# Mutating a minibinder against a Lactuca deoxynucleoside kinase domain-containing protein

The starting design is a 93-residue minibinder that lays its first strand along a target strand and rests its third helix on the neighbouring surface. The target is a deoxynucleoside kinase domain-containing protein from Lactuca, possibly just one domain of it. All structures and binding effects here are computed rather than measured, and may be mistaken.

Target sequence: MDENQVFPKVDVHYNGTFVPNPLVYFALEVLQLNEDANEFVFFDFIKYVEKLIDFRCKHVYFYIPEARLSERLQTLQNKCDYSEFLEVANAYRHVDVYIDHDNEPIFEWIQKEQPNNE

Starting design: QLLFIFEAKSKDIIEVLKEAMKELKKLKKEYEENLISDEERKEKLEELKEKFVEKLVKQLKKAKYYKVDFTEEEFVNIAKQIFDFLVKKLGLN

Predicted starting complex, target first:
Amino acid sequence: MDENQVFPKVDVHYNGTFVPNPLVYFALEVLQLNEDANEFVFFDFIKYVEKLIDFRCKHVYFYIPEARLSERLQTLQNKCDYSEFLEVANAYRHVDVYIDHDNEPIFEWIQKEQPNNE
Amino acid sequence: QLLFIFEAKSKDIIEVLKEAMKELKKLKKEYEENLISDEERKEKLEELKEKFVEKLVKQLKKAKYYKVDFTEEEFVNIAKQIFDFLVKKLGLN
């Protein structure tokens, strides 16, 4: 952990895909952002990320550690989502973001991986 | 079961991926230049897939990724899906 961290670390996982059975995100690229996410509104944050990674960020998710399995992966698609994203980022001092380039049926896959479905 | 996030952080895993991408790009060029048939492309892809899966599974088991113990079958399934993604990304499927 970086002991001199002034703002939350945001790692963007992109140029990859979600795959099921087991549910995994495979990323060819990971980029740690150099800006404080708290200094953005949602729209500007997405534009900033799109410019850095050179991919459209139409379907974006973030990860909440220690949540229930069905709630760990959350959408990052609007201002309300962004507020929750910032709360998680500030609480944990680190948050992972995943770009879904293929618009996969992620929540259907999560439901299938619930303990009762295995 | 936890959501598993795979990142290619290990040098050994990165090298397996780089080798696979190099071989797939070579195959793509040969196919686009009409140096191989559709059947030859499919045969080569299957050979590359078997080779990639073997190499990647070996490295994934060695790395003990994300504190998750997958079965042999799960590692194989992950590796197969990663290869299929790379093939699709290059337009070779």

On the binder's strand, F4 makes backbone hydrogen bonds with target L23 and Y25, I5 lies against target Y98, and E7 hydrogen-bonds to target H13. Just before the strand, binder L3 touches target L23.

Along the third helix, binder E74 and I78 meet target P22, Q81 meets target V19, and F85 covers target G16, T17, F26 and L28. Binder K89 hydrogen-bonds to target N15, while binder L17 and I82 also contact target F26.

Each design is made from, and compared with, the best so far, called the reference. Mutations always refer to the binder.

## Design 1: E7K

E7K leaves computed binding about the same. The glutamate bonds to target H13 but sits near the like charge of target D96. Lysine gives up H13 for a salt bridge with D96, and the pose shifts, so gain and loss may cancel.

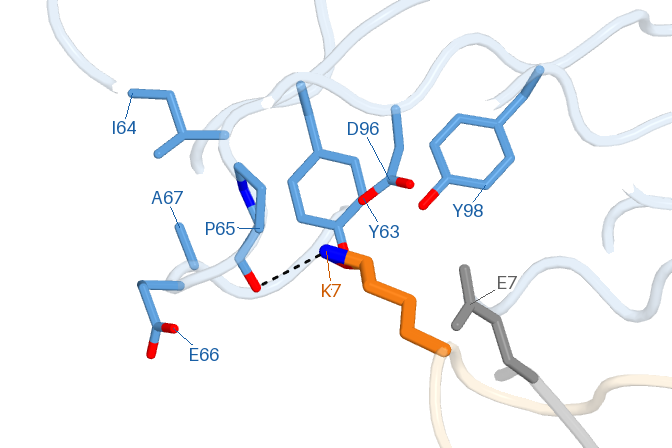
E7K near target Y63, D96 and Y98, with the old binder laid onto the new pose, the old side chain gray, the new one orange and target residues blue. In every panel, a dashed line is a polar contact in that particular model; the discussion ignores those that don't recur across predictions.

## Design 2: F4V+F6L+Q81H+K89L

F4V+F6L+Q81H+K89L ties with the starting design by the score. Binder V4 keeps the backbone pairing, and L6 extends it to target A27. Binder H81 stays against target V19 but lacks the glutamine's bond to target P20, and L89 cannot hydrogen-bond to target N15. Better strand pairing may offset the helix's lost bonds.

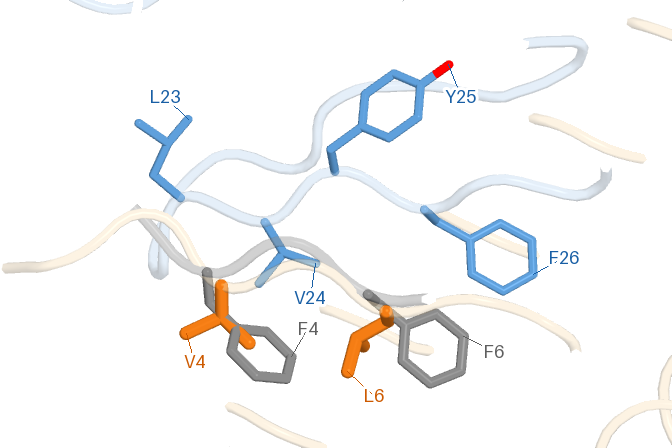
F4V and F6L beside target L23, V24, Y25 and F26.

## Design 3: L3I+F4Y+E7N+F85H

With L3I+F4Y+E7N+F85H, computed binding goes down. The pose shifts, and binder Y4 leaves the strand pairing for target Y63, L69 and R72. Binder I3 and N7 only graze the target, while H85 trades phenylalanine's broad patch for target V19. Both strand and helix are disturbed, so no single mutation can be blamed.

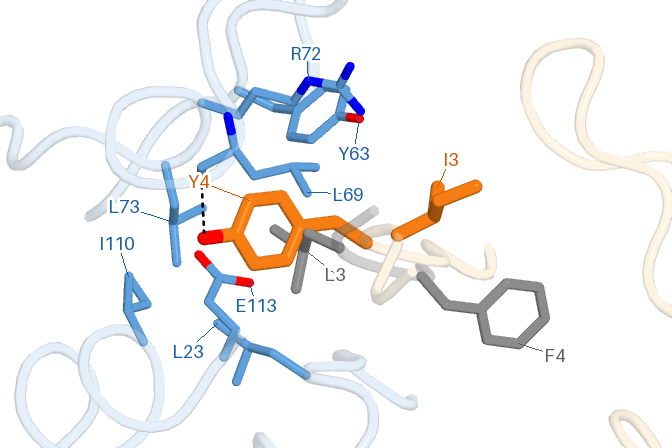
F4Y and L3I with target L23, Y63, L69 and R72.

## Design 4: F85W

F85W is superior by the score. Like phenylalanine, tryptophan covers target G16, T17 and L28; it loses target F26 but reaches N15 and hydrogen-bonds to D102. Glycine has no side chain, so the exposed backbone around G16 plausibly suits a broad, flat ring. This design becomes the reference.

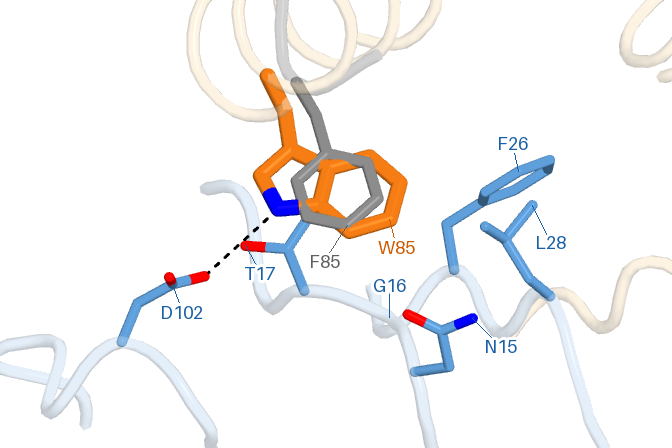
F85W with target N15, G16, T17, F26, L28 and D102.

## Design 5: L3M+F6I+E74Y+W85T

Computed binding goes down sharply with L3M+F6I+E74Y+W85T. In the reference, binder L3 contacts target L23, Y63 and L73, F6 pairs with target Y25, E74 touches target P22, and W85 covers the target's G16 patch. The mutant cannot be placed reliably, so its contacts offer no explanation.

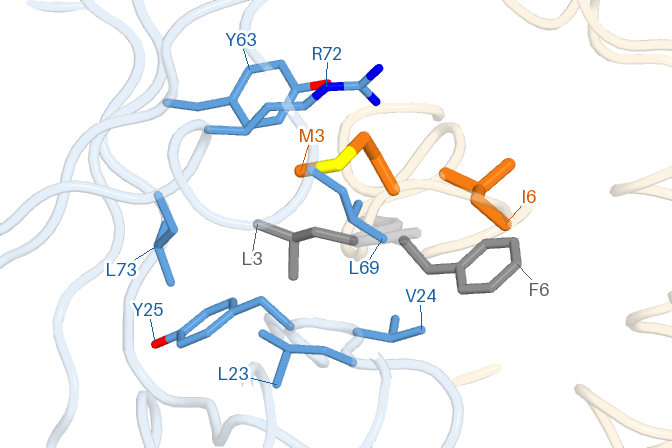
L3M and F6I with target L23, V24, Y25 and Y63.

## Design 6: F4Q+I78M+K89L

F4Q+I78M+K89L is far inferior by the score. Binder Q4 loses the backbone bond to target L23, and M78 keeps target V24 but not P22. Both L89 and W85 of the binder let go of target N15. K89L is tolerated in design 2, which hints that the other mutations, or the combination, matter more.

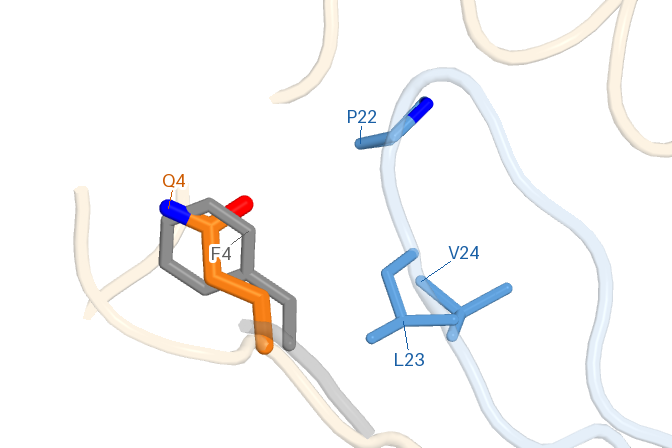
F4Q beside target P22, L23 and V24.

## Design 7: L2S+L3V+N77F

L2S+L3V+N77F sends computed binding far down. Neither S2 nor V3 of the binder holds a lasting contact, and binder F6 loses its backbone bond to target Y25. Binder F77 leans on target N21 instead of hydrogen-bonding to it. Valine may fit the hydrophobic site around target L23 and Y63 less well than leucine, loosening the adjoining strand.

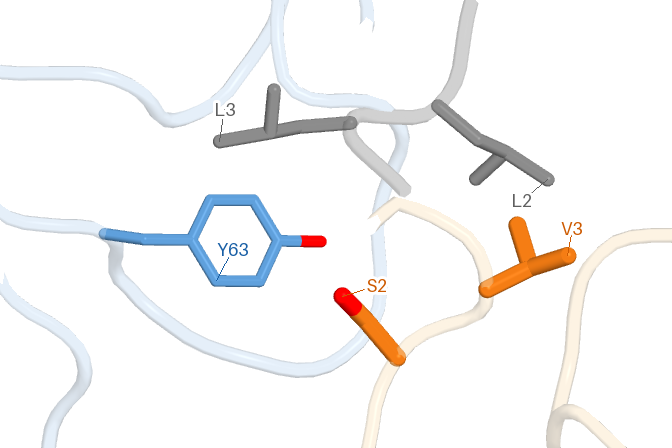
L3V and L2S near target Y63, with the old binder laid onto the new pose.

## Design 8: E7S+K9Q+Q81H

The score hardly separates E7S+K9Q+Q81H from the reference. Binder S7 keeps the bond to target H13 without placing a negative charge near target D96, and position 9 stays off the interface. Against that possible benefit, hydrogen bonds are lost from binder position 81 to target P20 and from W85 to target D102.

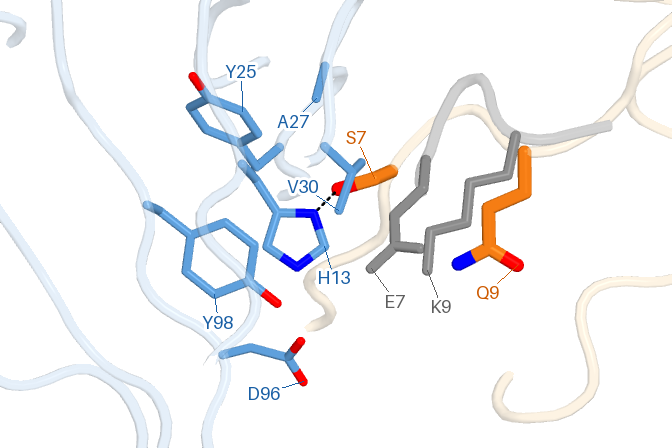
E7S and K9Q with target H13, A27, V30 and D96.

## Design 9: L3F+K9M+I13L+I78L

By the score, L3F+K9M+I13L+I78L is inferior. Binder F3 adds target R72 and I110 to leucine's contacts, and M9 reaches target F26, while L13 stays clear. However, binder L78 loses target P22 and V24, and F6 no longer pairs with target Y25. New side-chain contacts apparently do not make up for these losses.

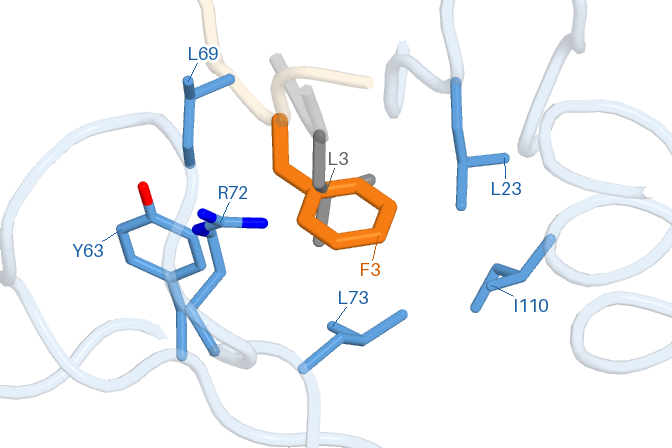
L3F among target L23, Y63, R72, L73 and I110.

## Design 10: I5E+F6L+E7D+I78V

Computed binding holds roughly steady with I5E+F6L+E7D+I78V. Binder E5 exchanges packing against three target tyrosines for a hydrogen bond to one, Y98, and brings a negative charge near target D96. Binder L6 adds pairing with target A27, which may compensate. Binder D7 keeps the bond to target H13, and V78 retains target P22 and V24.

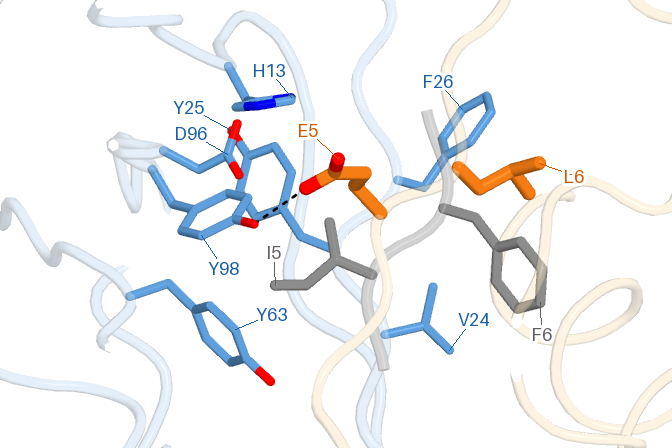
I5E and F6L with target Y25, F26, D96 and Y98.

## Design 11: F6L

F6L alone makes little difference to computed binding. Leucine keeps the contact with target V24 and the backbone bond to target Y25. It gives up target F26, which binder W85 now touches. An aromatic ring thus seems unnecessary at position 6.

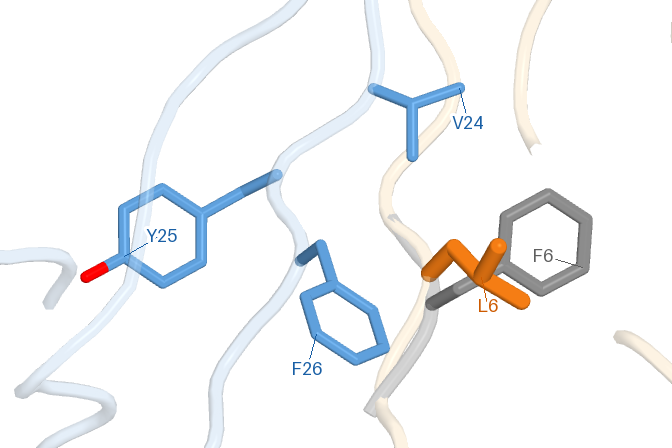
F6L beside target V24, Y25 and F26.

## Design 12: L2E+I5Q+I82W

L2E+I5Q+I82W comes out about level by the score. The binder adopts a different pose, with E2 free of the target and Q5 away from the target's tyrosines. Binder W82 keeps target F26 and adds V19, P22 and V24, perhaps offsetting that loss. Similar scores can conceal different arrangements.

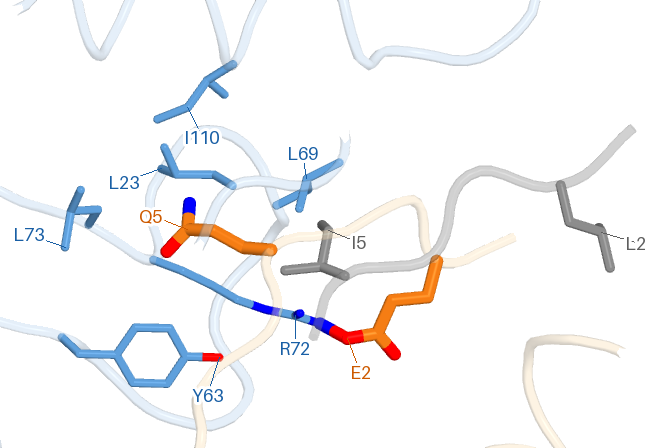
I5Q and L2E near target L23, L69, R72 and I110, with the old binder laid onto the new pose.

## Design 13: Q1L

With Q1L, computed binding is essentially unchanged. Glutamine only brushes target L69 and E113, whereas leucine settles against both and against target Q114. The added contacts bring no evident benefit, and the F85W design remains the reference.

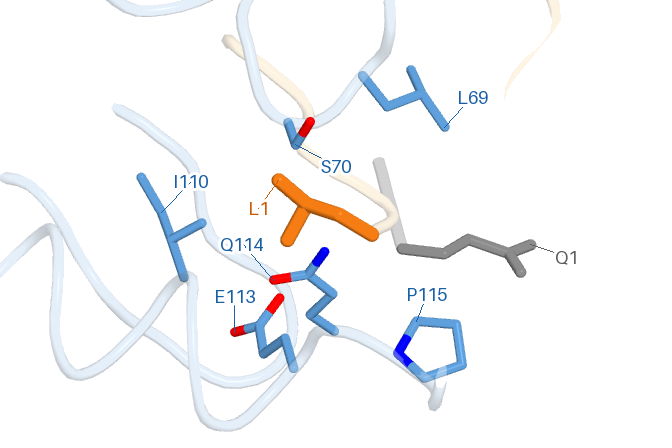
Q1L with target L69, E113 and Q114.

## Design 14: Q1S+E7S+Q81H+K89R

Computed binding goes up with Q1S+E7S+Q81H+K89R. Binder H81 hydrogen-bonds to the backbone of target F18 instead of P20, while still lying on V19 and P20. Binder R89 preserves the bond to target N15, S1 remains peripheral, and S7 lets go of target H13. Elsewhere, binder I5, I78 and W85 gain target H13, V19 and F26, respectively.

E7S and Q81H bring no gain in design 8, so Q1S, K89R or the combination may be responsible. All four mutations carry forward in the new reference.

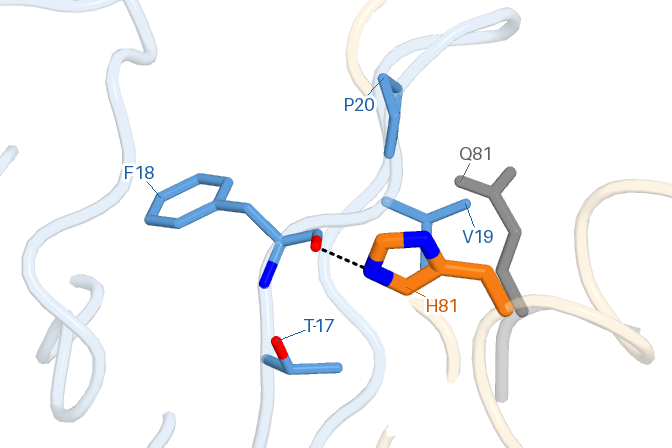
Q81H beside target T17, F18, V19 and P20.

## Design 15: F6W+F70S+E74K+R89L

F6W+F70S+E74K+R89L proves far inferior by the score. In the reference, binder F6 pairs with target Y25 and A27, F70 and E74 contact target P22, and R89 bonds to target N15. No dependable pose emerges for the mutant, leaving the cause unresolved.

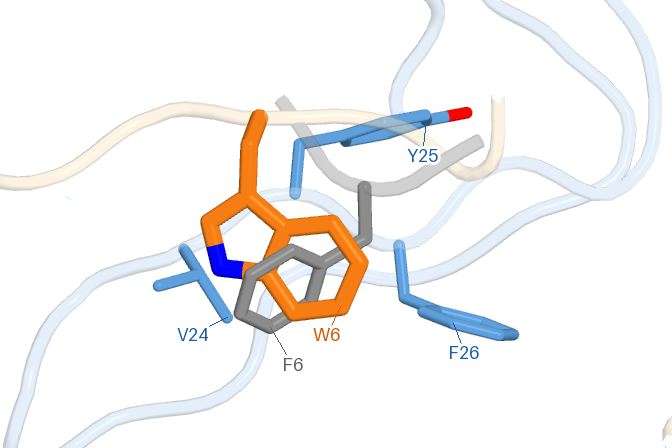
F6W with target V24, Y25 and F26.

## Design 16: L3V+S7T+I13V+I82K

For L3V+S7T+I13V+I82K, computed binding goes down steeply. The new pose is too uncertain to interpret. In the reference, binder L3 nestles among target L23, V24, Y63, L73 and Y98, while I13 and I82 touch target F26. Shortening the leucine and putting a charge beside that nonpolar ring are both plausible costs.

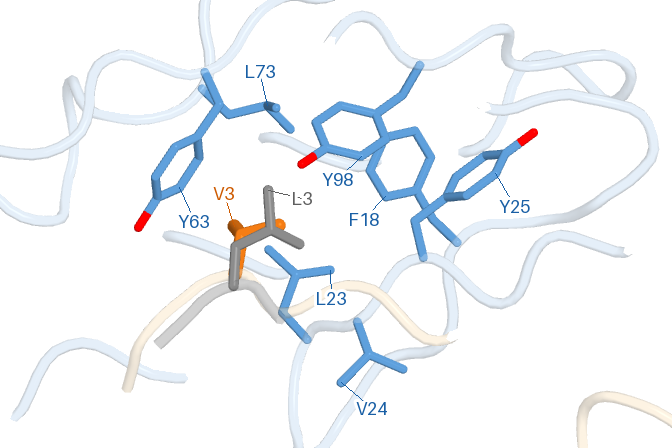
L3V with target F18, L23, V24, Y63, L73 and Y98.

## Design 17: I5T+E33K+I78V

I5T+E33K+I78V is superior to the reference by the score. Binder T5 keeps isoleucine's contacts with target H13 and Y98 and adds a hydrogen bond to Y98, without the charge that glutamate brings in design 10. Binder V78 holds target V19 and P22 but loses V24, and position 33 makes no lasting contact before or after. Binder S1 gains a bond to target E113, while I13 leaves target F26.

The threonine is an appealing explanation, but it is not tested alone. All three mutations are kept.

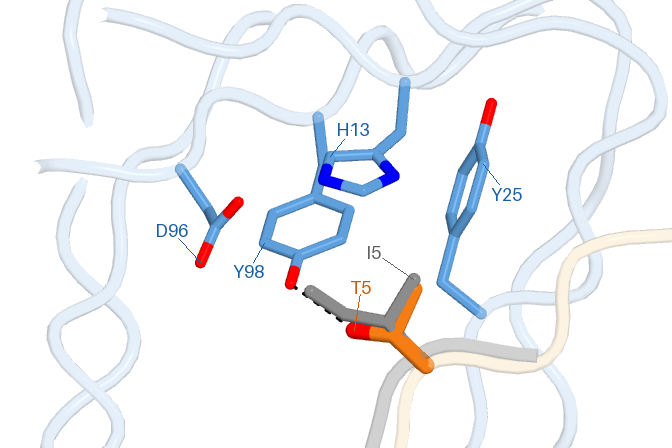
I5T with target H13, Y25, D96 and Y98.

## The final design

Design 17 is the best overall and far superior to the start by the score, with a confidently predicted interface. It carries Q1S+I5T+E7S+E33K+I78V+Q81H+F85W+K89R.

Final sequence: SLLFTFSAKSKDIIEVLKEAMKELKKLKKEYEKNLISDEERKEKLEELKEKFVEKLVKQLKKAKYYKVDFTEEEFVNVAKHIFDWLVKRLGLN

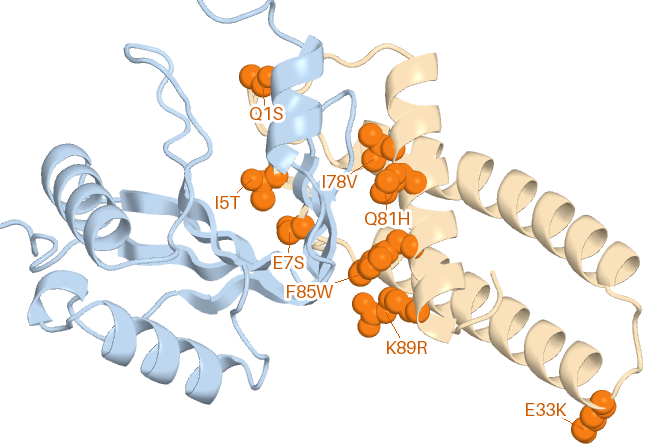
The whole final complex, with the target pale blue, the binder pale orange and side chains that differ from the start as orange spheres.

## What this target wants from a binder

The predictions favor a binder whose positions 4, 6 and 8 pair through their backbone with target L23, Y25 and A27. Phenylalanine serves at 4 and 6, with valine tolerated at 4 in one combination and leucine at 6. Binder L3 fills the hydrophobic site around target L23, Y63 and Y98, and every design replacing it scores lower, though always alongside other mutations. At binder position 5, threonine offers both packing and a hydrogen bond to target Y98, while position 7 accepts varied polar residues.

On the helix, the clearest preference is tryptophan at 85, the only mutation that raises computed binding when tested alone. Its coverage of target N15, G16 and T17 probably matters more than its bond to target D102, which the final design lacks. The favored designs also have isoleucine or valine at 78 against target P22, histidine or glutamine at 81 over target V19, and arginine or lysine at 89 bonding to target N15. Nonpolar binder residues at 6, 17 and 82 surround target F26.

The predictions argue against breaking the strand pairing, shrinking position 85, or putting a charge at 82, although these warnings all come from combined mutations. Extra contacts at the rim do little for computed binding when they come alone, and do not appear to replace those at the centre.